Engineer: The target is a DUF4258 domain-containing protein from Ralstonia, possibly just one domain of it: MNKLITTIIFALLFIPQRHTMAAGKLVNEISATKKPERFKPNRVDNIVKKYITEGISKSTAKEILASEGFKVTEEETRQPIPDCPDCESSVVVGRYDHKPILSLVYDYGIAIEIGFRNGNVAVVRGWYVKNTY

The starting design is a 93-residue minibinder: MPLKLKFSLEKLKKIAELAKADARIREVEVTDDGSIYAEADRQKSVDAFIDQLEDYLKENKDLDGYRLEYFQAPLFSRRKRSRVGQFITLVPA

In silico complex, binder last:
């Protein structure tokens, strides 16, 4: 049973004024989908949008990704953001690599890109990938 | 989202190999759904590959109505820590 997850949740409740987002739900929902084949990313935009809602601030979006265990960076895009011609040129990128219990290697990864309009989330893209060696 | 290709997969593989030859790319994979993976030591090499790929695709009338969408692959292993990988797909324009 998930005793370790329960313990982490209780520890988080002892830190006042923390955000209330449940850790791991976004990653868990993506991980429950069909496993991608090597070199064939699965799009998971629909799932990411449930957690990174259009209209929230850049800082809130970064906090949500960080609380899920993503490594979060802010990067200048090299291409126009699809379906958002008026988006800012910078994006927030979240990267997550899954490591099976007792494994020294990562098996799957998640990449999320968030585009912003006037500092608020406007477009969300997500990819579920099999890690390559 | 599955992509129905209006062109042969073999033509896409040829274009990807030509773009690889013009850039310092370690590995290119083209899958049966038209996804492209490119791996290099430096982001500049991947960027050059994408530029060459776009140029070749623009020269090919079969790709009218498509554009490239790409994202950097997640970290894969400690052995490949200094490498970069890029997933590239053709999507409707």
């Amino acid at each position: 049973m998930n005793k370790l997850i329960t313990t982490i949740i209780f520890a988080l409740l002892f830190i006042p004024q923390r955000h209330t987002m449940a850790a791991g739900k976004l990653v868990n929902e993506i991980s429950a989908t069909k496993k991608p084949e090597r070199f064939k990313p699965n799009r998971v935009d629909n799932i990411v949008k449930k957690y990174i809602t259009e209209g929230i601030s850049k800082s809130t979006a970064k906090e949500i990704l960080a609380s899920e265990g993503f490594k979060v960076t802010e990067e200048e895009t090299r291409q126009p953001i699809p379906d958002c011609p008026d988006c800012e040129s910078s994006v927030v990128v979240g990267r997550y690599d899954h490591k099976p219990i007792l494994s020294l290697v990562y098996d799957y990864g998640i990449a999320i890109e968030i585009g912003f309009r006037n500092g608020n989330v406007a477009v969300v893209r997500g990819w579920y990938v099999k890690n390559t060696y | 989202m599955p992509l129905k290709l209006k062109f042969s997969l073999e033509k896409l593989k040829k274009i990807a190999e030509l773009a690889k030859a013009d850039a310092r790319i370690r590995e290119v994979e083209v899958t049966d759904d038209g996804s492209i993976y490119a791996e290099a030591d430096r982001q500049k090499s991947v960027d050059a590959f994408i530029d060459q790929l776009e140029d070749y695709l623009k020269e090919n009338k079969d790709l009218d109505g498509y554009r490239l969408e790409y994202f950097q692959a997640p970290l894969f292993s400690r052995r490949k820590r200094s490498r970069v990988g890029q997933f590239i797909t053709l999507v409707p324009a």

How does it sit?

Analyst: Structures and effects alike are computed, the effects from interface scores, and neither is measured. The binder's third strand sets Phe71 against target Pro41, Ala111, Trp127 and Val129, and Tyr70 against target Gln79. Binder Glu29, Thr31, Tyr37 and Phe87 gather around target Phe39. Salt bridges join binder Asp32 to target Lys40, binder Asp47 to target Arg78, and binder Glu69 to target Arg43 and Arg125.

Engineer: What does the binder substitution Lys80Tyr do?

Analyst: It leaves predicted binding about the same. Neither side chain holds a contact with the target from this loop, and the starting design remains the incumbent.

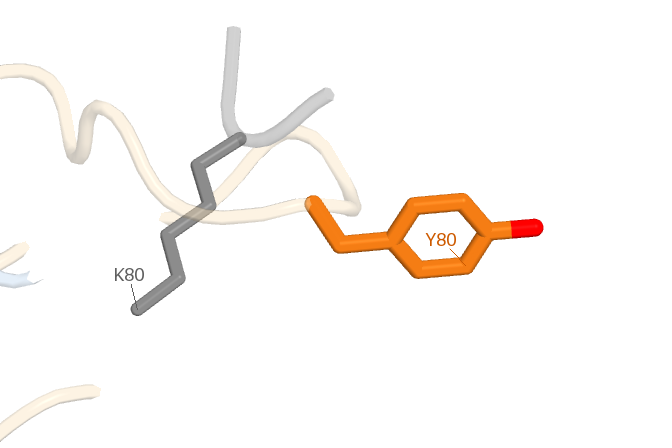
Lys80Tyr is shown with the old side chain gray and the new one orange; target residues, blue elsewhere, are too distant to appear. Here and below, any dashes link polar atoms that lie close in one sampled model; the discussion ignores those that don't recur across predictions.

Engineer: And Glu39Arg, Pro74Asn and Leu75Phe together?

Analyst: That mutant is inferior by the score. The phenylalanine meets target Arg95, but the proline's packing on target Val129 disappears and the binder shifts. Losing a rigid, nonpolar loop residue may matter, though no substitution is isolated.

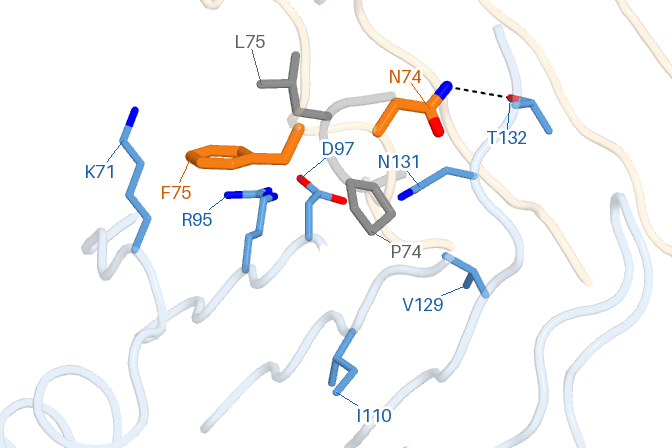
Leu75Phe and Pro74Asn appear with target Arg95, Val129, Asn131 and Thr132.

Engineer: What about Glu29Tyr with Tyr70Glu?

Analyst: The pair is predicted to impair binding severely. The original residues rest on target Phe39 and Gln79, respectively. The mutant cannot be placed reliably, so its contacts are unknown.

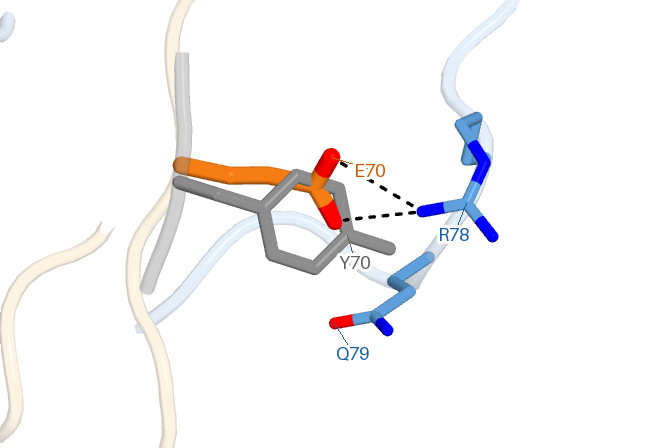
Tyr70Glu is drawn beside target Arg78 and Gln79.

Engineer: How does Phe71Ile fare?

Analyst: It is about level with the incumbent by the score and is not kept. Isoleucine retains target Ala111 and Trp127 while trading Pro41 and Val129 for Glu113. New polar contacts elsewhere with target Arg78 may offset the smaller side chain.

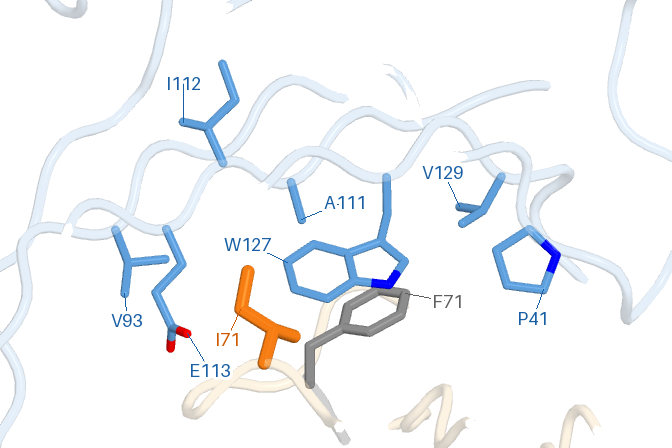
Phe71Ile sits among target Pro41, Ala111, Glu113, Trp127 and Val129.

Engineer: Take Thr31Glu, Asp32Glu and Glu69Leu.

Analyst: This mutant is far inferior by the score, with no dependable placement. Leucine cannot make binder Glu69's two salt bridges, a plausible cost, but the other substitutions also alter residues that contact target Phe39 and Lys40.

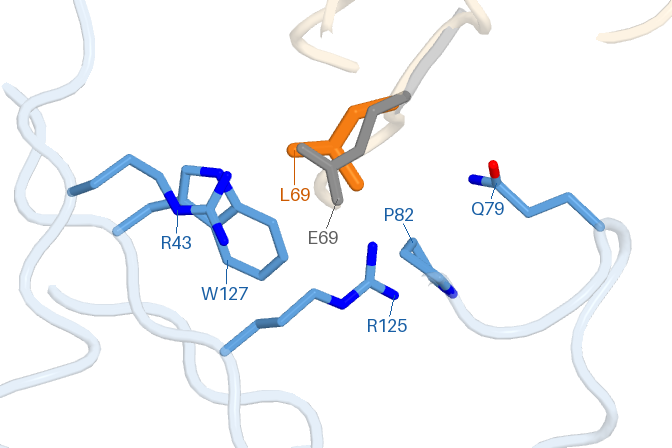
Glu69Leu is overlaid on the starting pose near target Arg43 and Arg125.

Engineer: What of Asp47Glu, Glu69Arg and Phe76Leu?

Analyst: They are predicted to impair binding greatly, and again no trustworthy pose emerges. Arginine at binder position 69 would face target Arg43 and Arg125, so repulsion is a reasonable guess, though the other two substitutions may contribute.

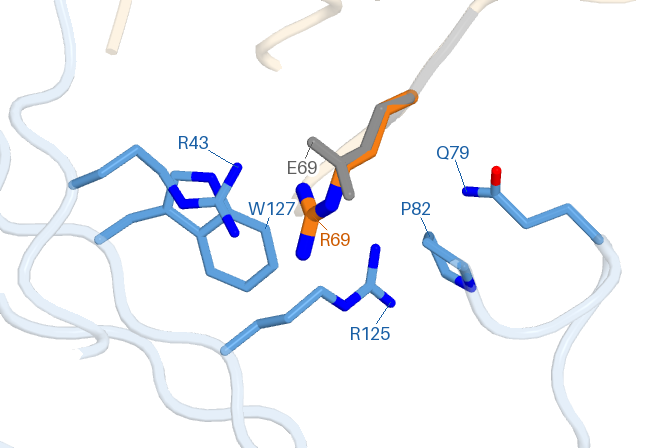
Glu69Arg is overlaid on the starting pose with target Arg43, Arg125 and Trp127.

Engineer: And Gln72Phe with Arg79Gly?

Analyst: By the score, it is inferior. Where glutamine only grazes target Arg95, the ring packs against target Glu75, Val93 and Arg95. However, the binder moves, separating its Glu69 from target Arg43 and its Phe71 from target Ala111. The new packing apparently fails to repay those losses.

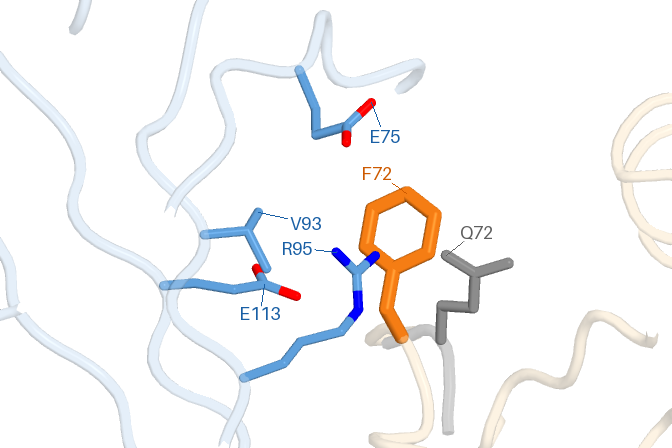
Gln72Phe is shown with target Glu75, Val93, Arg95 and Glu113.

Engineer: What happens with Phe76Met?

Analyst: Predicted binding is essentially unchanged, so the incumbent stays. Packing on target Asn131 gives way to glancing contact with target Arg95 and Tyr133, suggesting the ring is dispensable.

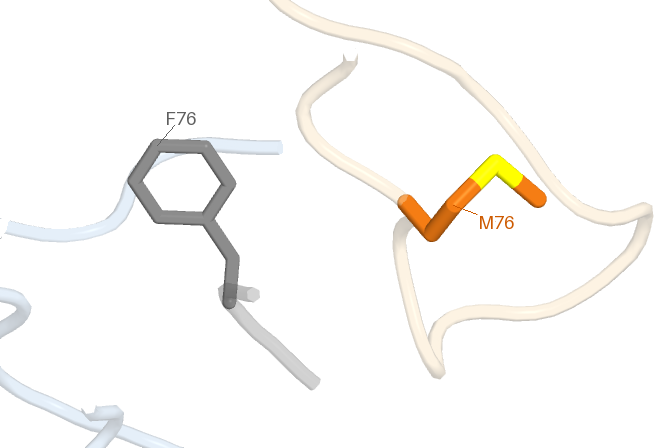
Phe76Met is shown with no target residue near enough to draw.

Engineer: Consider Glu39Pro, Leu68Lys and Phe71Leu.

Analyst: The combination is far inferior by the score and yields no reliable pose. It alters the binder's central contact at position 71 and puts proline in a strand, where it could disrupt backbone hydrogen bonding. The causes cannot be separated.

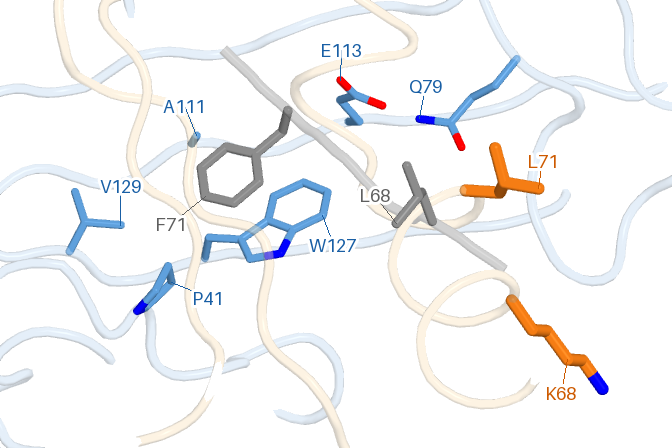
Phe71Leu and Leu68Lys are overlaid on the starting pose with target Pro41, Gln79, Trp127 and Val129.

Engineer: How about Thr31Ile, Tyr70Gln and Phe71Tyr?

Analyst: These are predicted to impair binding sharply. All three replace interface residues, and a hydroxyl at binder position 71 might suit its nonpolar surroundings poorly. Without a credible pose, that remains conjecture.

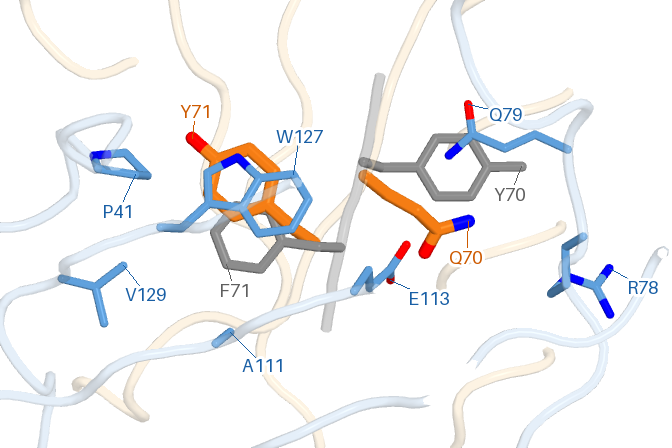
Phe71Tyr and Tyr70Gln are overlaid on the starting pose with target Arg78, Gln79, Ala111 and Trp127.

Engineer: And Glu29Ile plus Asp33Arg?

Analyst: The mutant is inferior by the score. The positions still lie against target Phe39 and Lys40, so the contacts do not explain it. Removing two acids and adding a positive charge near that lysine may be unfavorable.

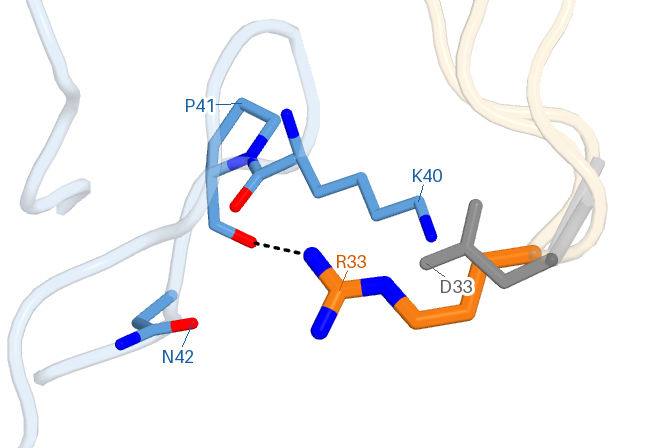
Asp33Arg appears beside target Lys40, Pro41 and Asn42.

Engineer: What do Arg67Met and Ser77Ala do?

Analyst: They are predicted to improve binding, and this mutant becomes the incumbent. Methionine keeps the contact with target Pro82, while alanine only brushes target Val105 and Tyr133. The binder resettles, its Asp51 and Tyr70 engaging target Arg78 and its Glu69 meeting target Trp127. An uncharged chain may suit that proline better, but neither substitution earns sole credit.

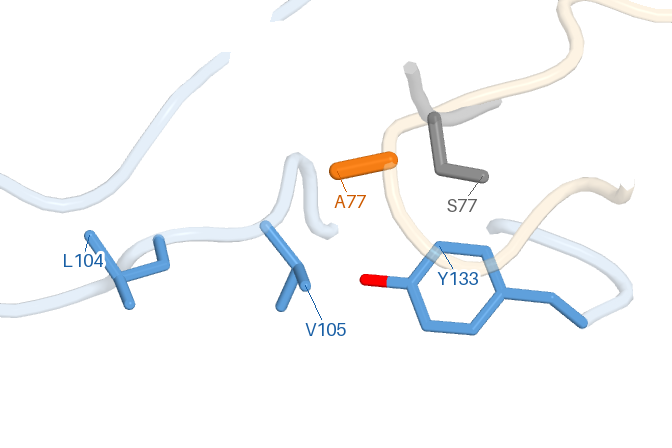
Ser77Ala is drawn with target Leu104, Val105 and Tyr133.

Engineer: On that incumbent, what about Phe76Lys?

Analyst: It is superior by the score and is carried forward. Lysine gives up the ring's packing on target Asn131 but lies near target Asp97, and binder Pro74 gains contact with target Ile110. Charge attraction could help, although no salt bridge appears.

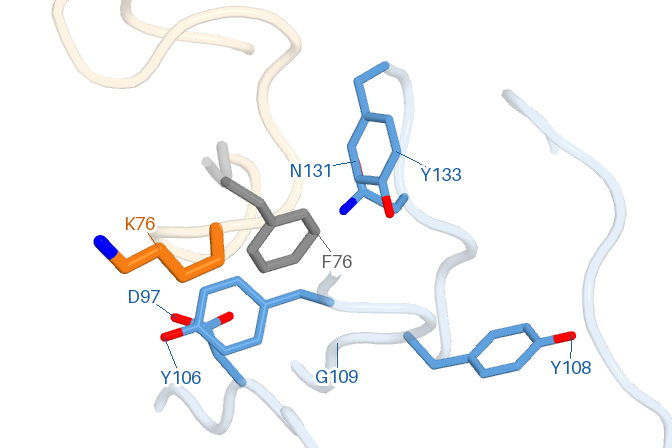
Phe76Lys is shown with target Asp97, Tyr108, Asn131 and Tyr133.

Engineer: And Ala77Ile?

Analyst: That substitution is predicted to impair binding and is dropped. Neither residue makes much contact, but binder Pro74 loses target Ile110 and binder Phe87 loses target Thr132. The branched side chain may disturb how the loop sits.

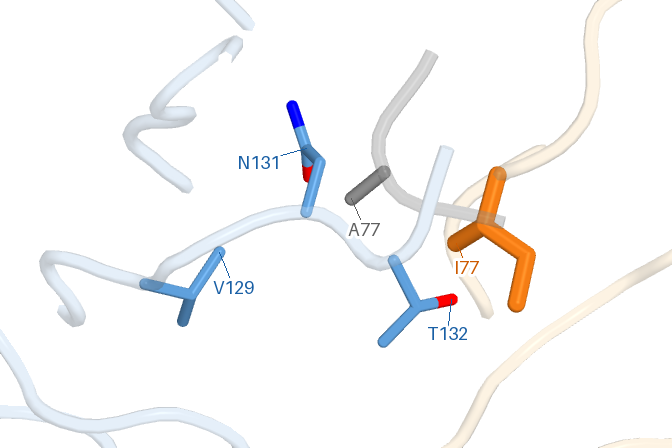
Ala77Ile appears with target Val129, Asn131 and Thr132.

Engineer: How do Asp33Glu, Ile50Val and Phe87Tyr fare?

Analyst: Superior by the score, this mutant takes over as incumbent. Glutamate stays against target Lys40, valine remains peripheral, and tyrosine keeps target Phe39, Pro41 and Val129 while releasing Thr132. Binder Glu39 and Arg83 gain packing on target Tyr133, which may explain the joint benefit.

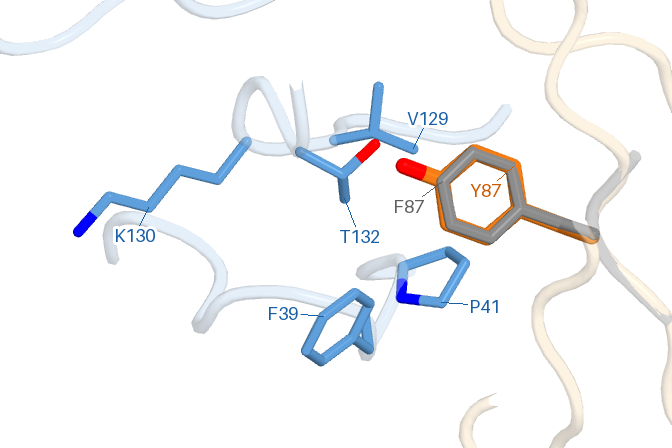
Phe87Tyr is drawn with target Phe39, Pro41, Val129 and Thr132.

Engineer: What about Ser35Val, Phe71Val and Ala73Met?

Analyst: Together they are predicted to impair binding heavily. Binder Val71 reaches target Pro41 and Trp127 but not Ala111 or Val129. The pose changes, and although binder Met73 gains a backbone hydrogen bond to target Arg95, binder Tyr37 and Glu39 lose packing on target Thr132 and Tyr133. An underfilled central patch is one plausible cause.

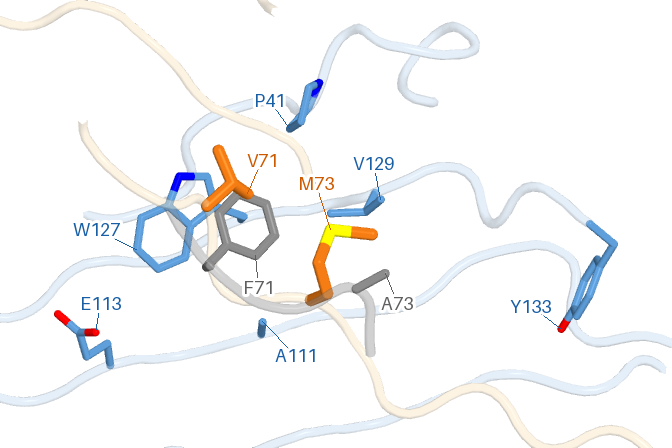
Phe71Val and Ala73Met are shown with target Pro41, Ala111, Trp127, Val129 and Tyr133.

Engineer: And Glu39Gln, Phe71Tyr and Leu75Trp?

Analyst: That mutant is far inferior by the score. Tyrosine keeps the phenylalanine's partners, and glutamine trades packing for hydrogen bonds to the backbone of target Thr132 and Tyr133. Tryptophan loses the leucine's fit against target Asp97, Tyr108 and Gly109, along with its backbone hydrogen bond to target Tyr133. It may be too bulky, though the tyrosine's hydroxyl could also carry a cost.

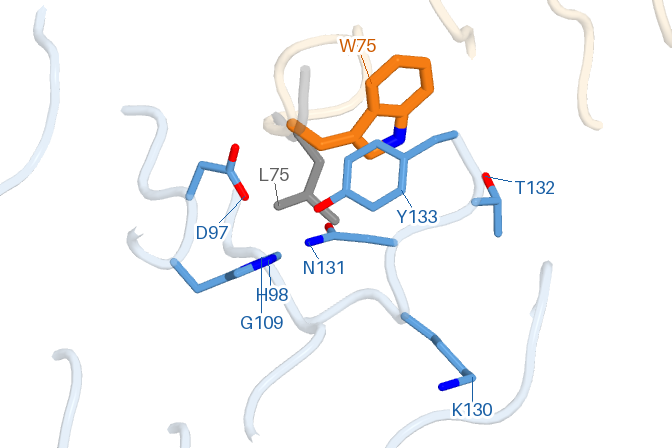
Leu75Trp appears with target Asp97, Gly109, Asn131 and Tyr133.

Engineer: Which design is best overall?

Analyst: The incumbent carrying Asp33Glu, Ile50Val, Arg67Met, Phe76Lys, Ser77Ala and Phe87Tyr. It is far superior to the start by the score, with a confidently predicted interface: MPLKLKFSLEKLKKIAELAKADARIREVEVTDEGSIYAEADRQKSVDAFVDQLEDYLKENKDLDGYMLEYFQAPLKARRKRSRVGQYITLVPA

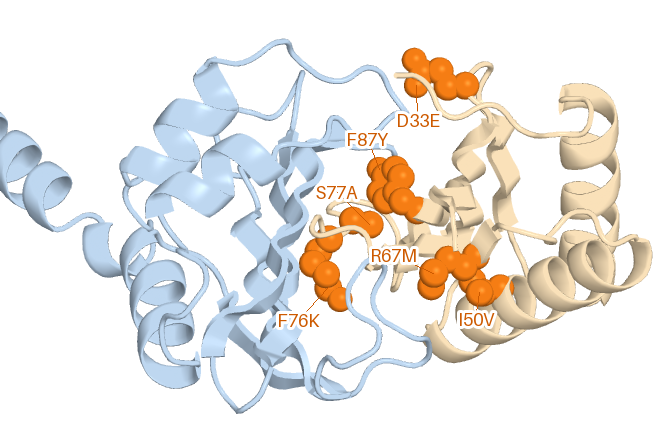
The final complex shows the target in pale blue, the binder in pale orange and the substituted side chains as orange spheres.

Engineer: What does this target want from a binder?

Analyst: The predictions favor a nonpolar center bordered by acids. At binder position 71, phenylalanine covers target Pro41, Ala111, Trp127 and Val129, with isoleucine tolerated, while aromatics at binder positions 37 and 87 cover target Phe39. Acids at binder positions 32 and 33 face target Lys40, those at 47 and 51 pair with target Arg78, and the one at 69 bridges target Arg43 and Arg125. Binder Tyr70 lies on target Gln79, and binder Met67 on target Pro80 and Pro82.

In the binder's loop, the predictions favor Pro74, Leu75, lysine at 76 and a small residue at 77, where isoleucine is disfavored. More tentatively, since these come in combinations, they argue against removing the acid at binder position 69, replacing Tyr70, or placing arginine at 33, valine or tyrosine at 71, or large rings at 72 and 75.